Designing a minibinder against a cupin domain

The starting design is a 94-residue helical minibinder that lays its first and third helices across the strands and neighbouring loops of its target, a cupin type-2 domain-containing protein from Alphaproteobacteria. All structures and binding outcomes here come from prediction, and none has been measured in the laboratory.

Target sequence: MKAERKREPVKDASHLYEVERRAYHLERPGFRIAELQLSPTQKVPWHSHSNISDTFYVLQGTMRLFLQEPKQEVILQPGESFVAAIGRPHLVTNGGQTSLTFLIMQGVGEYDYVPLV

Starting design: DLQKDLENFVKLILKSLLAYLESLDSKDASSVKKKLKDAAKKVADSTKDAVKQVKADPGDGDRDVDSKVVKIVRRQLRKFFRKLAEALDEFLKQ

The predicted pose of the binder on its target:
């Protein structure tokens, strides 16, 4: 990923990409837990968060997670977790041929979404 | 091992949340810490028991077991998330 212009942070990224299903299990100041379901071709585009980390937990399917700073690729199977640290650019893709379902804990701090594409 | 992986995920949530509470200059995070650790243990124990039951009476094949386990994990995590919300609400009101 080249150094790009930084896009304006948003508070709600739900309209910036498509998913098969989205549910919120918990939303409180500084802490939220969502469930997302991605088809084999859907993704959460390259982005970062200014104040919070993402903790992923795969329920079904395979996640192929790409990160920068440093460059890293992580494959997560059901039950596996990974933390994308505060400010760390990442791209969430479906690494398999069936739907990917996962939990994402976003916290702890003020949520934003910084698009990088 | 889904049970172990679930325990690890719950620990990651707990670690992150406790670090946040300490960063807020809170004087009394001890009660919230204990409540969250108790909730994490209950989720792990309940998931262990439920998975044990599914493996003891699996029904038709391994795929049915995996589907039942996922549903159990989701239900137990929802209970944990509710306990987290209650603990956070109690702390933030102080």
């Amino acid at each position: 990923m080249k150094a790009e212009r930084k896009r304006e942070p948003v508070k709600d990224a739900s309209h910036l990409y498509e998913v098969e299903r989205r549910a919120y299990h918990l939303e409180r100041p500084g802490f939220r837990i969502a469930e997302l379901q991605l088809s084999p071709t859907q993704k959460v585009p390259w982005h970062s968060h200014s104040n919070i980390s993402d903790t992923f937990y795969v329920l079904q399917g395979t996640m192929r997670l790409f990160l920068q700073e440093p460059k890293q690729e992580v494959i997560l199977q059901p039950g596996e977790s990974f933390v994308a640290a505060i400010g760390r650019p990442h791209l969430v893709t479906n690494g398999g041929q069936t739907s990917l379902t996962f939990l994402i804990m976003q916290g702890v701090g003020e949520y934003d979404y910084v698009p990088l594409v | 091992d889904l049970q172990k992986d679930l325990e690890n995920f719950v620990k990651l949530i707990l670690k992150s949340l406790l670090a946040y509470l300490e960063s807020l200059d809170s004087k009394d995070a001890s009660s919230v810490k204990k409540k969250l650790k108790d909730a994490a243990k209950k989720v792990a124990d309940s998931t262990k028991d439920a998975v044990k039951q599914v493996k003891a009476d699996p029904g038709d094949g391994d795929r049915d077991v995996d589907s039942k386990v996922v549903k159990i994990v989701r239900r137990q995590l929802r209970k944990f998330f509710r306990k987290l919300a209650e603990a956070l609400d109690e702390f933030l009101k102080q």

On helix 1, the binder's Phe9, Leu12 and Ile13 cover a largely hydrophobic patch formed by the target's Phe31, Thr55, Tyr57, Val83, Leu103 and Met105, while its Leu17 and Tyr20 reach the target's Val108. On helix 3, its Phe81, Leu84 and Leu88 meet the target's His25, Phe31 and Ile33. Salt bridges join binder Arg74 to target Glu35 and binder Asp89 to target Arg28.

Every mutation is in the binder. Each variant is compared with the parent, the best design so far, which stays in place unless a variant improves on it.

What happens when p.Phe9Gln is combined with p.Ala85Gly? The pair is predicted to destabilize the complex. In the parent, Phe9 rests against the target's Thr55, Tyr57 and Leu103, and Ala85 grazes its Leu26 and Arg28. The variant cannot be placed reliably. Glutamine may suit that greasy patch poorly, and glycine tends to loosen a helix, so either could be responsible.

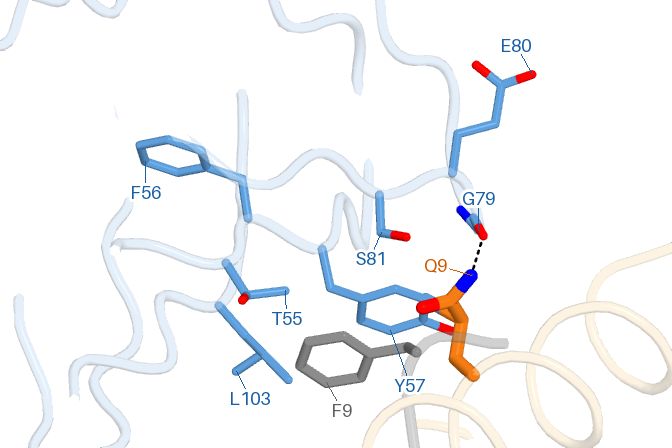
The p.Phe9Gln site near target Thr55, Tyr57 and Leu103, with the old side chain gray, the new one orange and target residues blue. Here and below, any dashes link polar atoms that lie close in one sampled model; a bond that most other predictions lack is treated as absent in the text.

How do p.Leu12Ile and p.Arg74Met fare together? A less stable complex is predicted, with no trustworthy binding position. Leu12 in the parent contacts the target's Thr55 and Val83. Arg74 pairs with the target's Glu35, though it also lies near the like-charged Arg21. Methionine gives up both the attraction and the repulsion, and its effect cannot be separated from the altered branching at position 12.

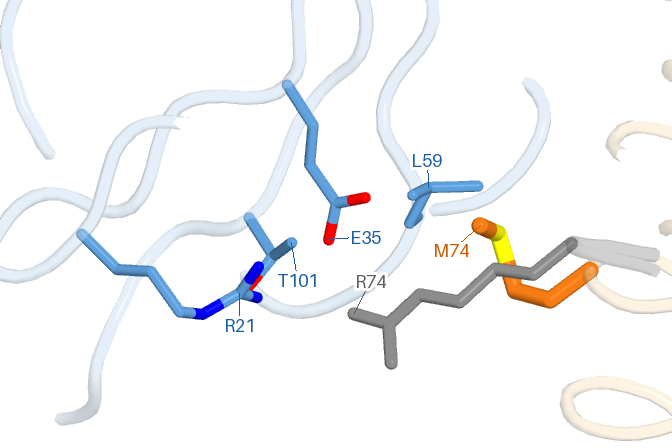
The p.Arg74Met site with target Arg21, Glu35 and Leu59.

What about p.Leu6Phe with p.Ile13Leu? These are predicted to stabilize the complex, and both enter the parent. Phe6 only brushes the target's Tyr57, as leucine did. Leu13 keeps the target's Phe31 and Met105 and adds Ile33, while binder Ser16 now meets Phe31 and Met105 too. Better coverage of this hydrophobic patch may outweigh the apparent costs: binder Phe9 and Leu12 lose target Thr55, and binder Asp5 approaches the like-charged target Glu80.

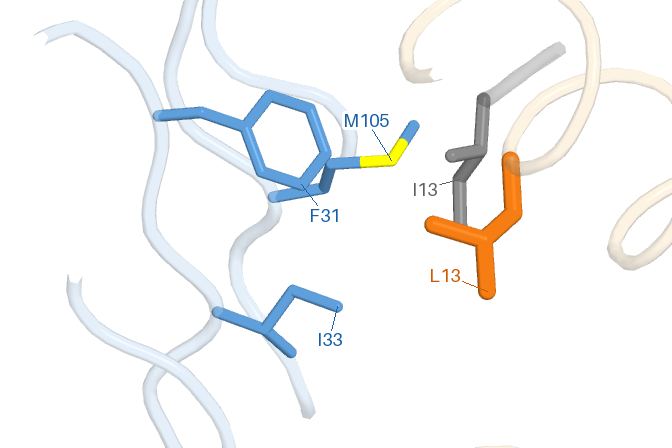
The p.Ile13Leu site with target Phe31, Ile33 and Met105.

Where do p.Phe6Val and p.Asp89Tyr lead? They are predicted to destabilize the complex greatly, leaving its arrangement uncertain. The parent's Phe6 has only a glancing contact with target Tyr57, whereas Asp89 forms a salt bridge with target Arg28. Neutral tyrosine cannot supply that charge pairing, a plausible cause, although valine's poor fit to helices may contribute.

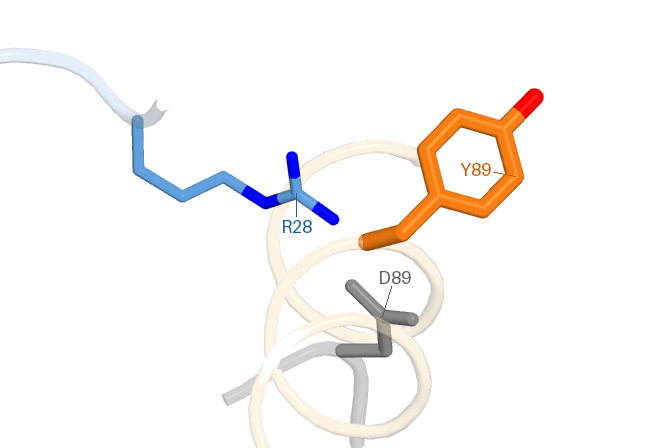
The p.Asp89Tyr site with target Arg28.

What follows from p.Phe9Tyr and p.Tyr20Asn? Predicted stability falls sharply, and no dependable pose emerges. In the parent, Phe9 lies on the target's Tyr57 and Leu103. Tyr20 nestles against the target's Pro29, Gly30, Phe31 and Val108 and hydrogen-bonds to the Pro29 backbone. Asparagine is probably too short to do the same, while a new hydroxyl at position 9 may lack a partner.

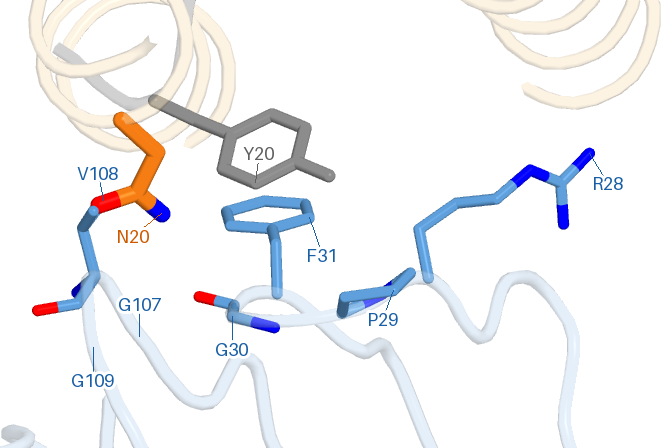
The p.Tyr20Asn site, overlaid on the parent's pose, with target Pro29, Gly30, Phe31 and Val108.

How does the complex respond to p.Phe9Trp and p.Val73Met? Strong destabilization is predicted. The parent's Phe9 sits against target Tyr57 and Leu103, and its Val73 just reaches that same tyrosine. Enlarging both side chains could crowd this spot, but the variant's placement is too uncertain to show it.

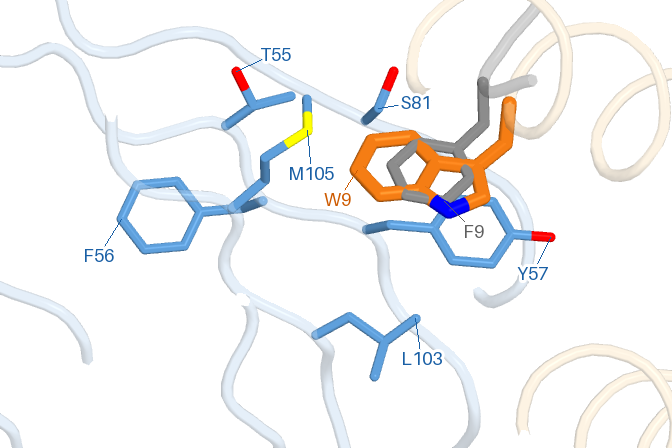
The p.Phe9Trp site with target Thr55, Tyr57, Leu103 and Met105.

What is the effect of p.Tyr20Phe with p.Asp89Ala? This combination is predicted to destabilize the complex severely, and the binder finds no convincing position. It removes the hydroxyl that can bond to the backbone of target Pro29 and the carboxylate that pairs with target Arg28. Both polar links probably help locate the binder, but this variant cannot say which matters more.

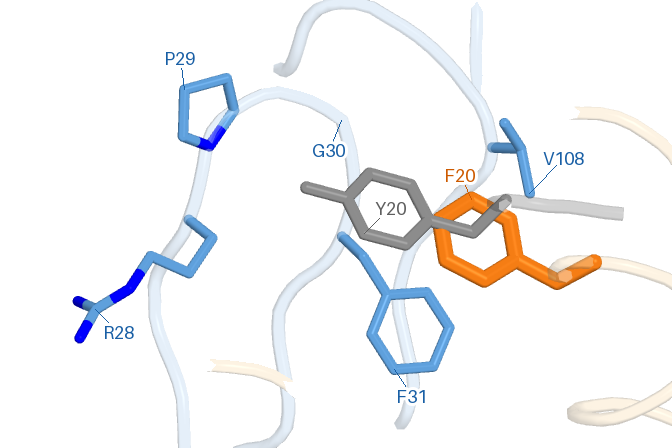
The p.Tyr20Phe site with target Arg28, Pro29, Gly30, Phe31 and Val108.

What does p.Asp89Trp do alone? It is predicted to make the complex far less stable, again without a reliable pose. Tryptophan cannot replace the salt bridge to target Arg28. Since the tyrosine and alanine variants also fare badly, lost charge is a more consistent explanation than added bulk, though only tryptophan is tested by itself.

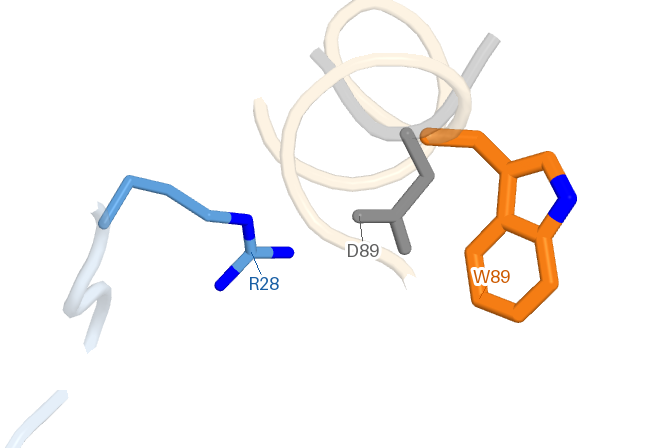
The p.Asp89Trp site, overlaid on the parent's pose, with target Arg28.

How does p.Phe9Trp behave alongside p.Ala19Asp? The prediction is a large loss of stability, with the binder's position unresolved. Tryptophan may not fit where Phe9 meets the target's Tyr57 and Leu103. Aspartate also puts a charge where Ala19 skims the hydrophobic target residue Val108, so the two effects remain entangled.

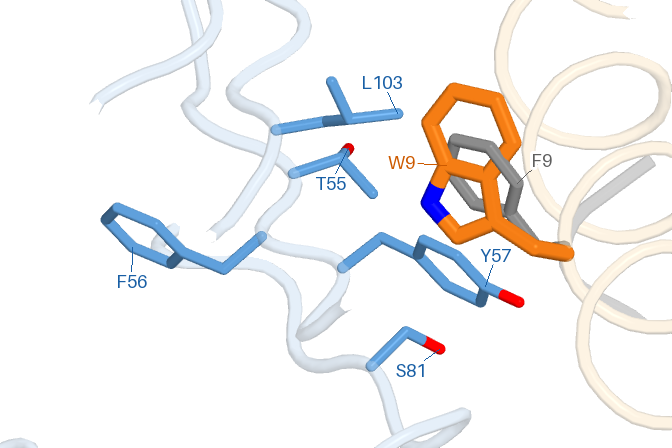
The p.Phe9Trp site with target Thr55, Tyr57 and Leu103.

And p.Phe9Asn with p.Ala19Ile? These are predicted to destabilize the complex markedly, and no credible pose remains. Asparagine removes the ring that covers target Tyr57 and Leu103, while isoleucine adds bulk beside target Val108. Smaller, larger and more polar replacements for Phe9 all accompany losses, suggesting a close fit for phenylalanine, although each comes with a second mutation.

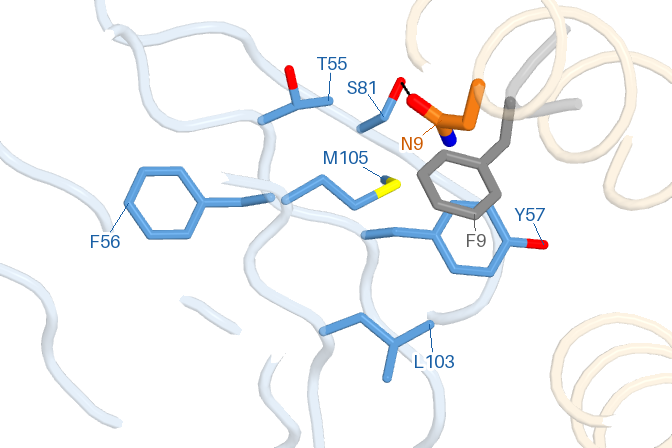
The p.Phe9Asn site with target Thr55, Tyr57, Leu103 and Met105.

What comes of p.Phe81Leu? It is predicted to stabilize the complex and is carried forward. Phenylalanine contacts the target's His25, Ile33 and Leu103, while leucine keeps His25 and Ile33 only. A smaller hydrophobic side chain may settle more comfortably against these strands, but the contacts alone do not explain the gain.

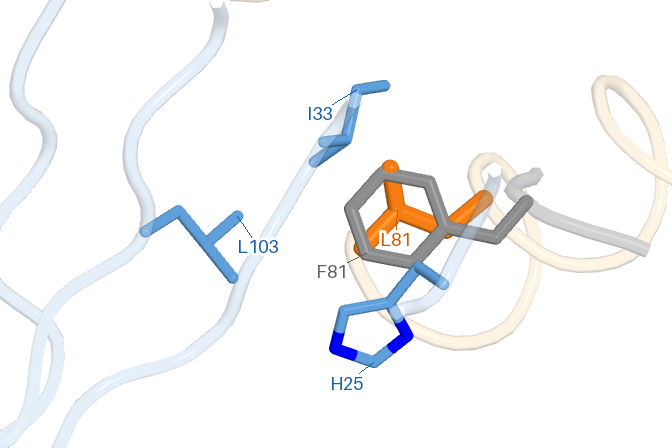
The p.Phe81Leu site with target His25, Ile33 and Leu103.

What does p.Tyr20Phe do by itself? A much less stable complex is predicted. The ring still lies against the target's Gly30, Phe31 and Val108, but it loses both its packing against Pro29 and the hydrogen bond to that residue's backbone. Only a hydroxyl has been removed, which points to this group as an anchor on the target's loop.

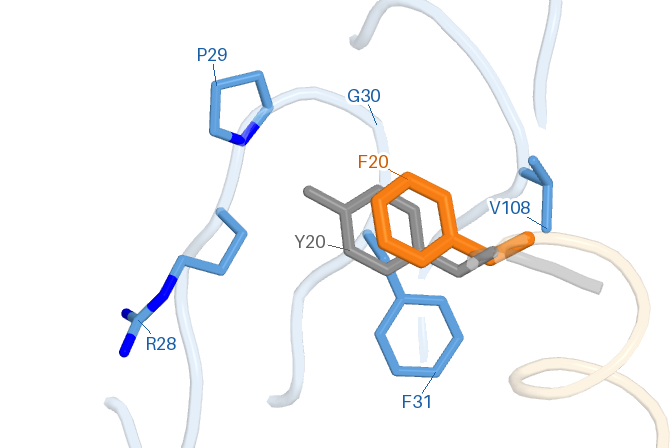
The p.Tyr20Phe site with target Pro29, Gly30, Phe31 and Val108.

How does p.Arg74Leu compare with the parent? It is predicted to destabilize the complex. Arg74 now only grazes the target's Leu59 and Gln60, and leucine makes fuller contact with Leu59, so the contacts offer no clear reason. Together with the methionine variant, the result suggests that this position prefers a long, polar side chain.

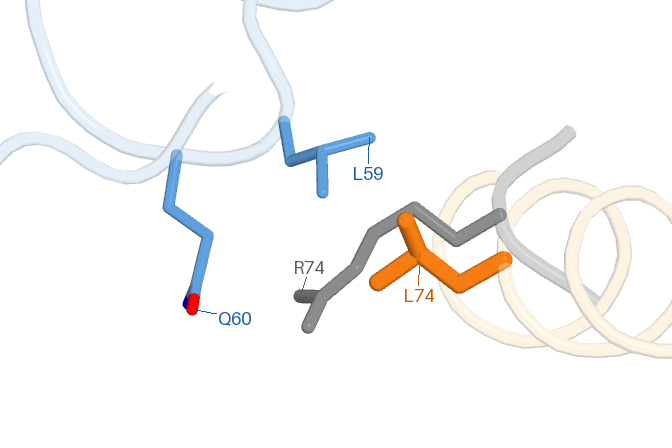
The p.Arg74Leu site with target Leu59 and Gln60.

What results from p.Leu13Tyr and p.Ser16Leu? Modelled stability drops steeply, and the binder cannot be positioned with confidence. In the parent, Leu13 touches the target's Ile33 and Met105, and Ser16 its Phe31 and Met105. Two larger side chains on neighbouring helical turns may overfill the space around that methionine.

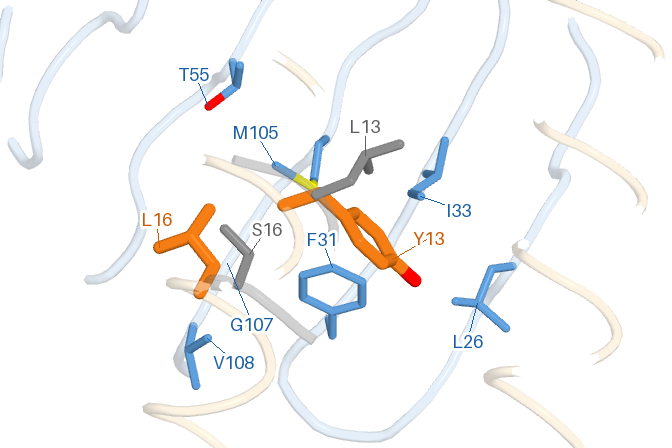
The p.Leu13Tyr and p.Ser16Leu sites with target Phe31, Ile33 and Met105.

How does p.Ala85Ile turn out? It is predicted to destabilize the complex substantially. Isoleucine presses against the target's His25 and Leu26, which alanine only brushes. Elsewhere, binder Leu13 and Leu81 both lose target Ile33, and binder Tyr20 loses its packing against target Pro29. The added bulk seems to act as a wedge, gaining local contact at the expense of the wider fit.

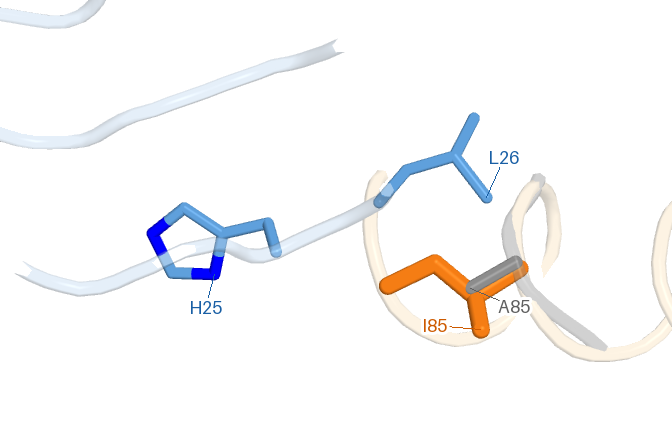
The p.Ala85Ile site with target His25 and Leu26.

What happens with p.Tyr20Met? Severe destabilization is predicted, with no well-defined pose. Methionine has neither the flat ring that lies along the target's Pro29, Gly30, Phe31 and Val108 nor the hydroxyl that bonds to the Pro29 backbone. With the phenylalanine and asparagine variants, this suggests that the site needs both tyrosine's reach and its hydrogen bond.

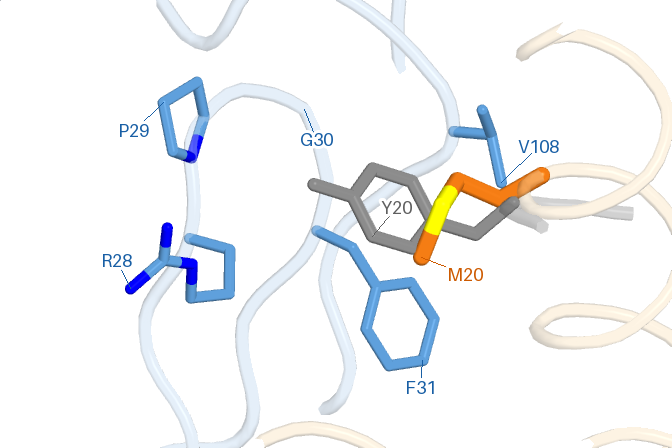
The p.Tyr20Met site, overlaid on the parent's pose, with target Pro29, Gly30, Phe31 and Val108.

What does p.Leu88Val bring? The complex is predicted to become more stable, so valine joins the parent. Leucine contacts the target's Leu26 and Arg28, whereas valine meets only Leu26. The shorter side chain might leave the arginine more room, though the contacts do not establish the cause.

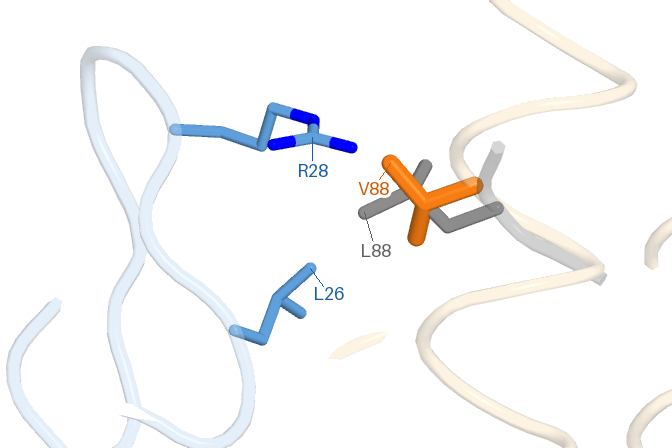
The p.Leu88Val site with target Leu26 and Arg28.

How do p.Leu13Val and p.Ser16Thr work out? Together they are predicted to stabilize the complex, and both are kept. Val13 gives up the target's Ile33 but holds Met105. Thr16 retains serine's contacts with the target's Phe31 and Met105, and binder Arg74 now leans on target Leu59. Trimming one side chain while adding a methyl group to its neighbour may fit this patch better, but neither mutation can be credited alone.

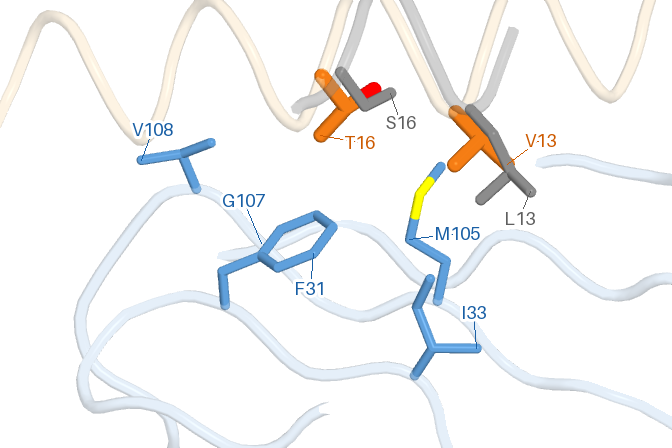
The p.Leu13Val and p.Ser16Thr sites with target Phe31, Ile33 and Met105.

What do p.Asp66Arg and p.Val70Leu do together? They are predicted to stabilize the complex, and both are retained. Asp66 has no consistent target contact, while arginine lightly touches target Pro78. Val70 skims the target's Leu59 and Pro78, while leucine sits firmly against the proline. Its longer hydrophobic reach may account for the gain, though the charge reversal could also contribute.

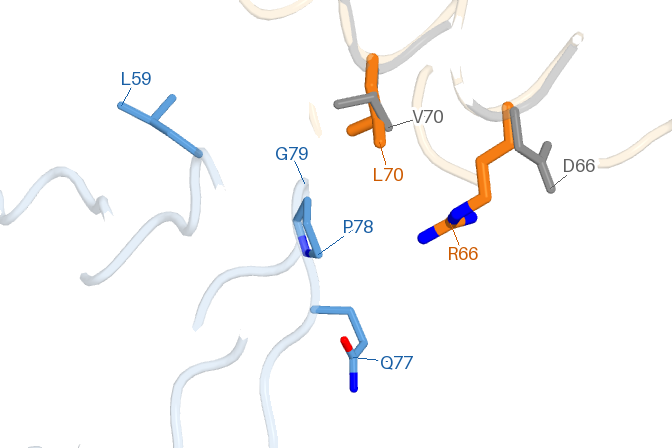
The p.Val70Leu and p.Asp66Arg sites with target Leu59 and Pro78.

This last variant is the best design overall, with a confidently modelled interface and a complex predicted to be far more stable than the starting one. It differs from the start by p.Leu6Phe, p.Ile13Val, p.Ser16Thr, p.Asp66Arg, p.Val70Leu, p.Phe81Leu and p.Leu88Val.

Final design: DLQKDFENFVKLVLKTLLAYLESLDSKDASSVKKKLKDAAKKVADSTKDAVKQVKADPGDGDRDVRSKVLKIVRRQLRKFLRKLAEAVDEFLKQ

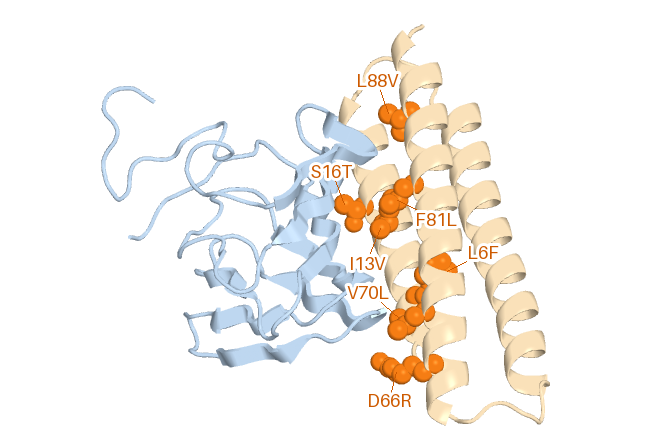
The whole final complex, with the target pale blue, the binder pale orange and side chains that differ from the start as orange spheres.

On helix 1, the predictions favor tyrosine at binder position 20, with its ring along the target's loop and its hydroxyl bonded to the Pro29 backbone. They also favor phenylalanine at 9, over the target's Thr55, Tyr57 and Leu103, though that evidence comes from paired mutations. Compact residues at 13 and 16, here valine and threonine, suit the surface around the target's Met105 and Phe31, flanked by binder Leu12 and Leu17.

On helix 3, they favor modest hydrophobic side chains: leucine at 70 against target Pro78, leucine at 81 against target His25, Ile33 and Leu103, and valine at 88 against target Leu26, with alanine kept at 85. Binder Leu77 also covers target Tyr57 and Leu103. Arginine is preferred at 74, where in the final model it hydrogen-bonds to the target's Gln60 and Leu59 backbone, while binder Arg78 pairs with target Glu35. Aspartate appears worth keeping at 89, although its salt bridge to target Arg28 is not among the final model's contacts.

The predictions argue against removing the hydroxyl at 20, putting hydrophobic residues at 74 or 89, enlarging 13 and 16 together, or adding bulk at 85. They favor side chains sized to let both helices lie against the target at once, even when that means giving up a local contact.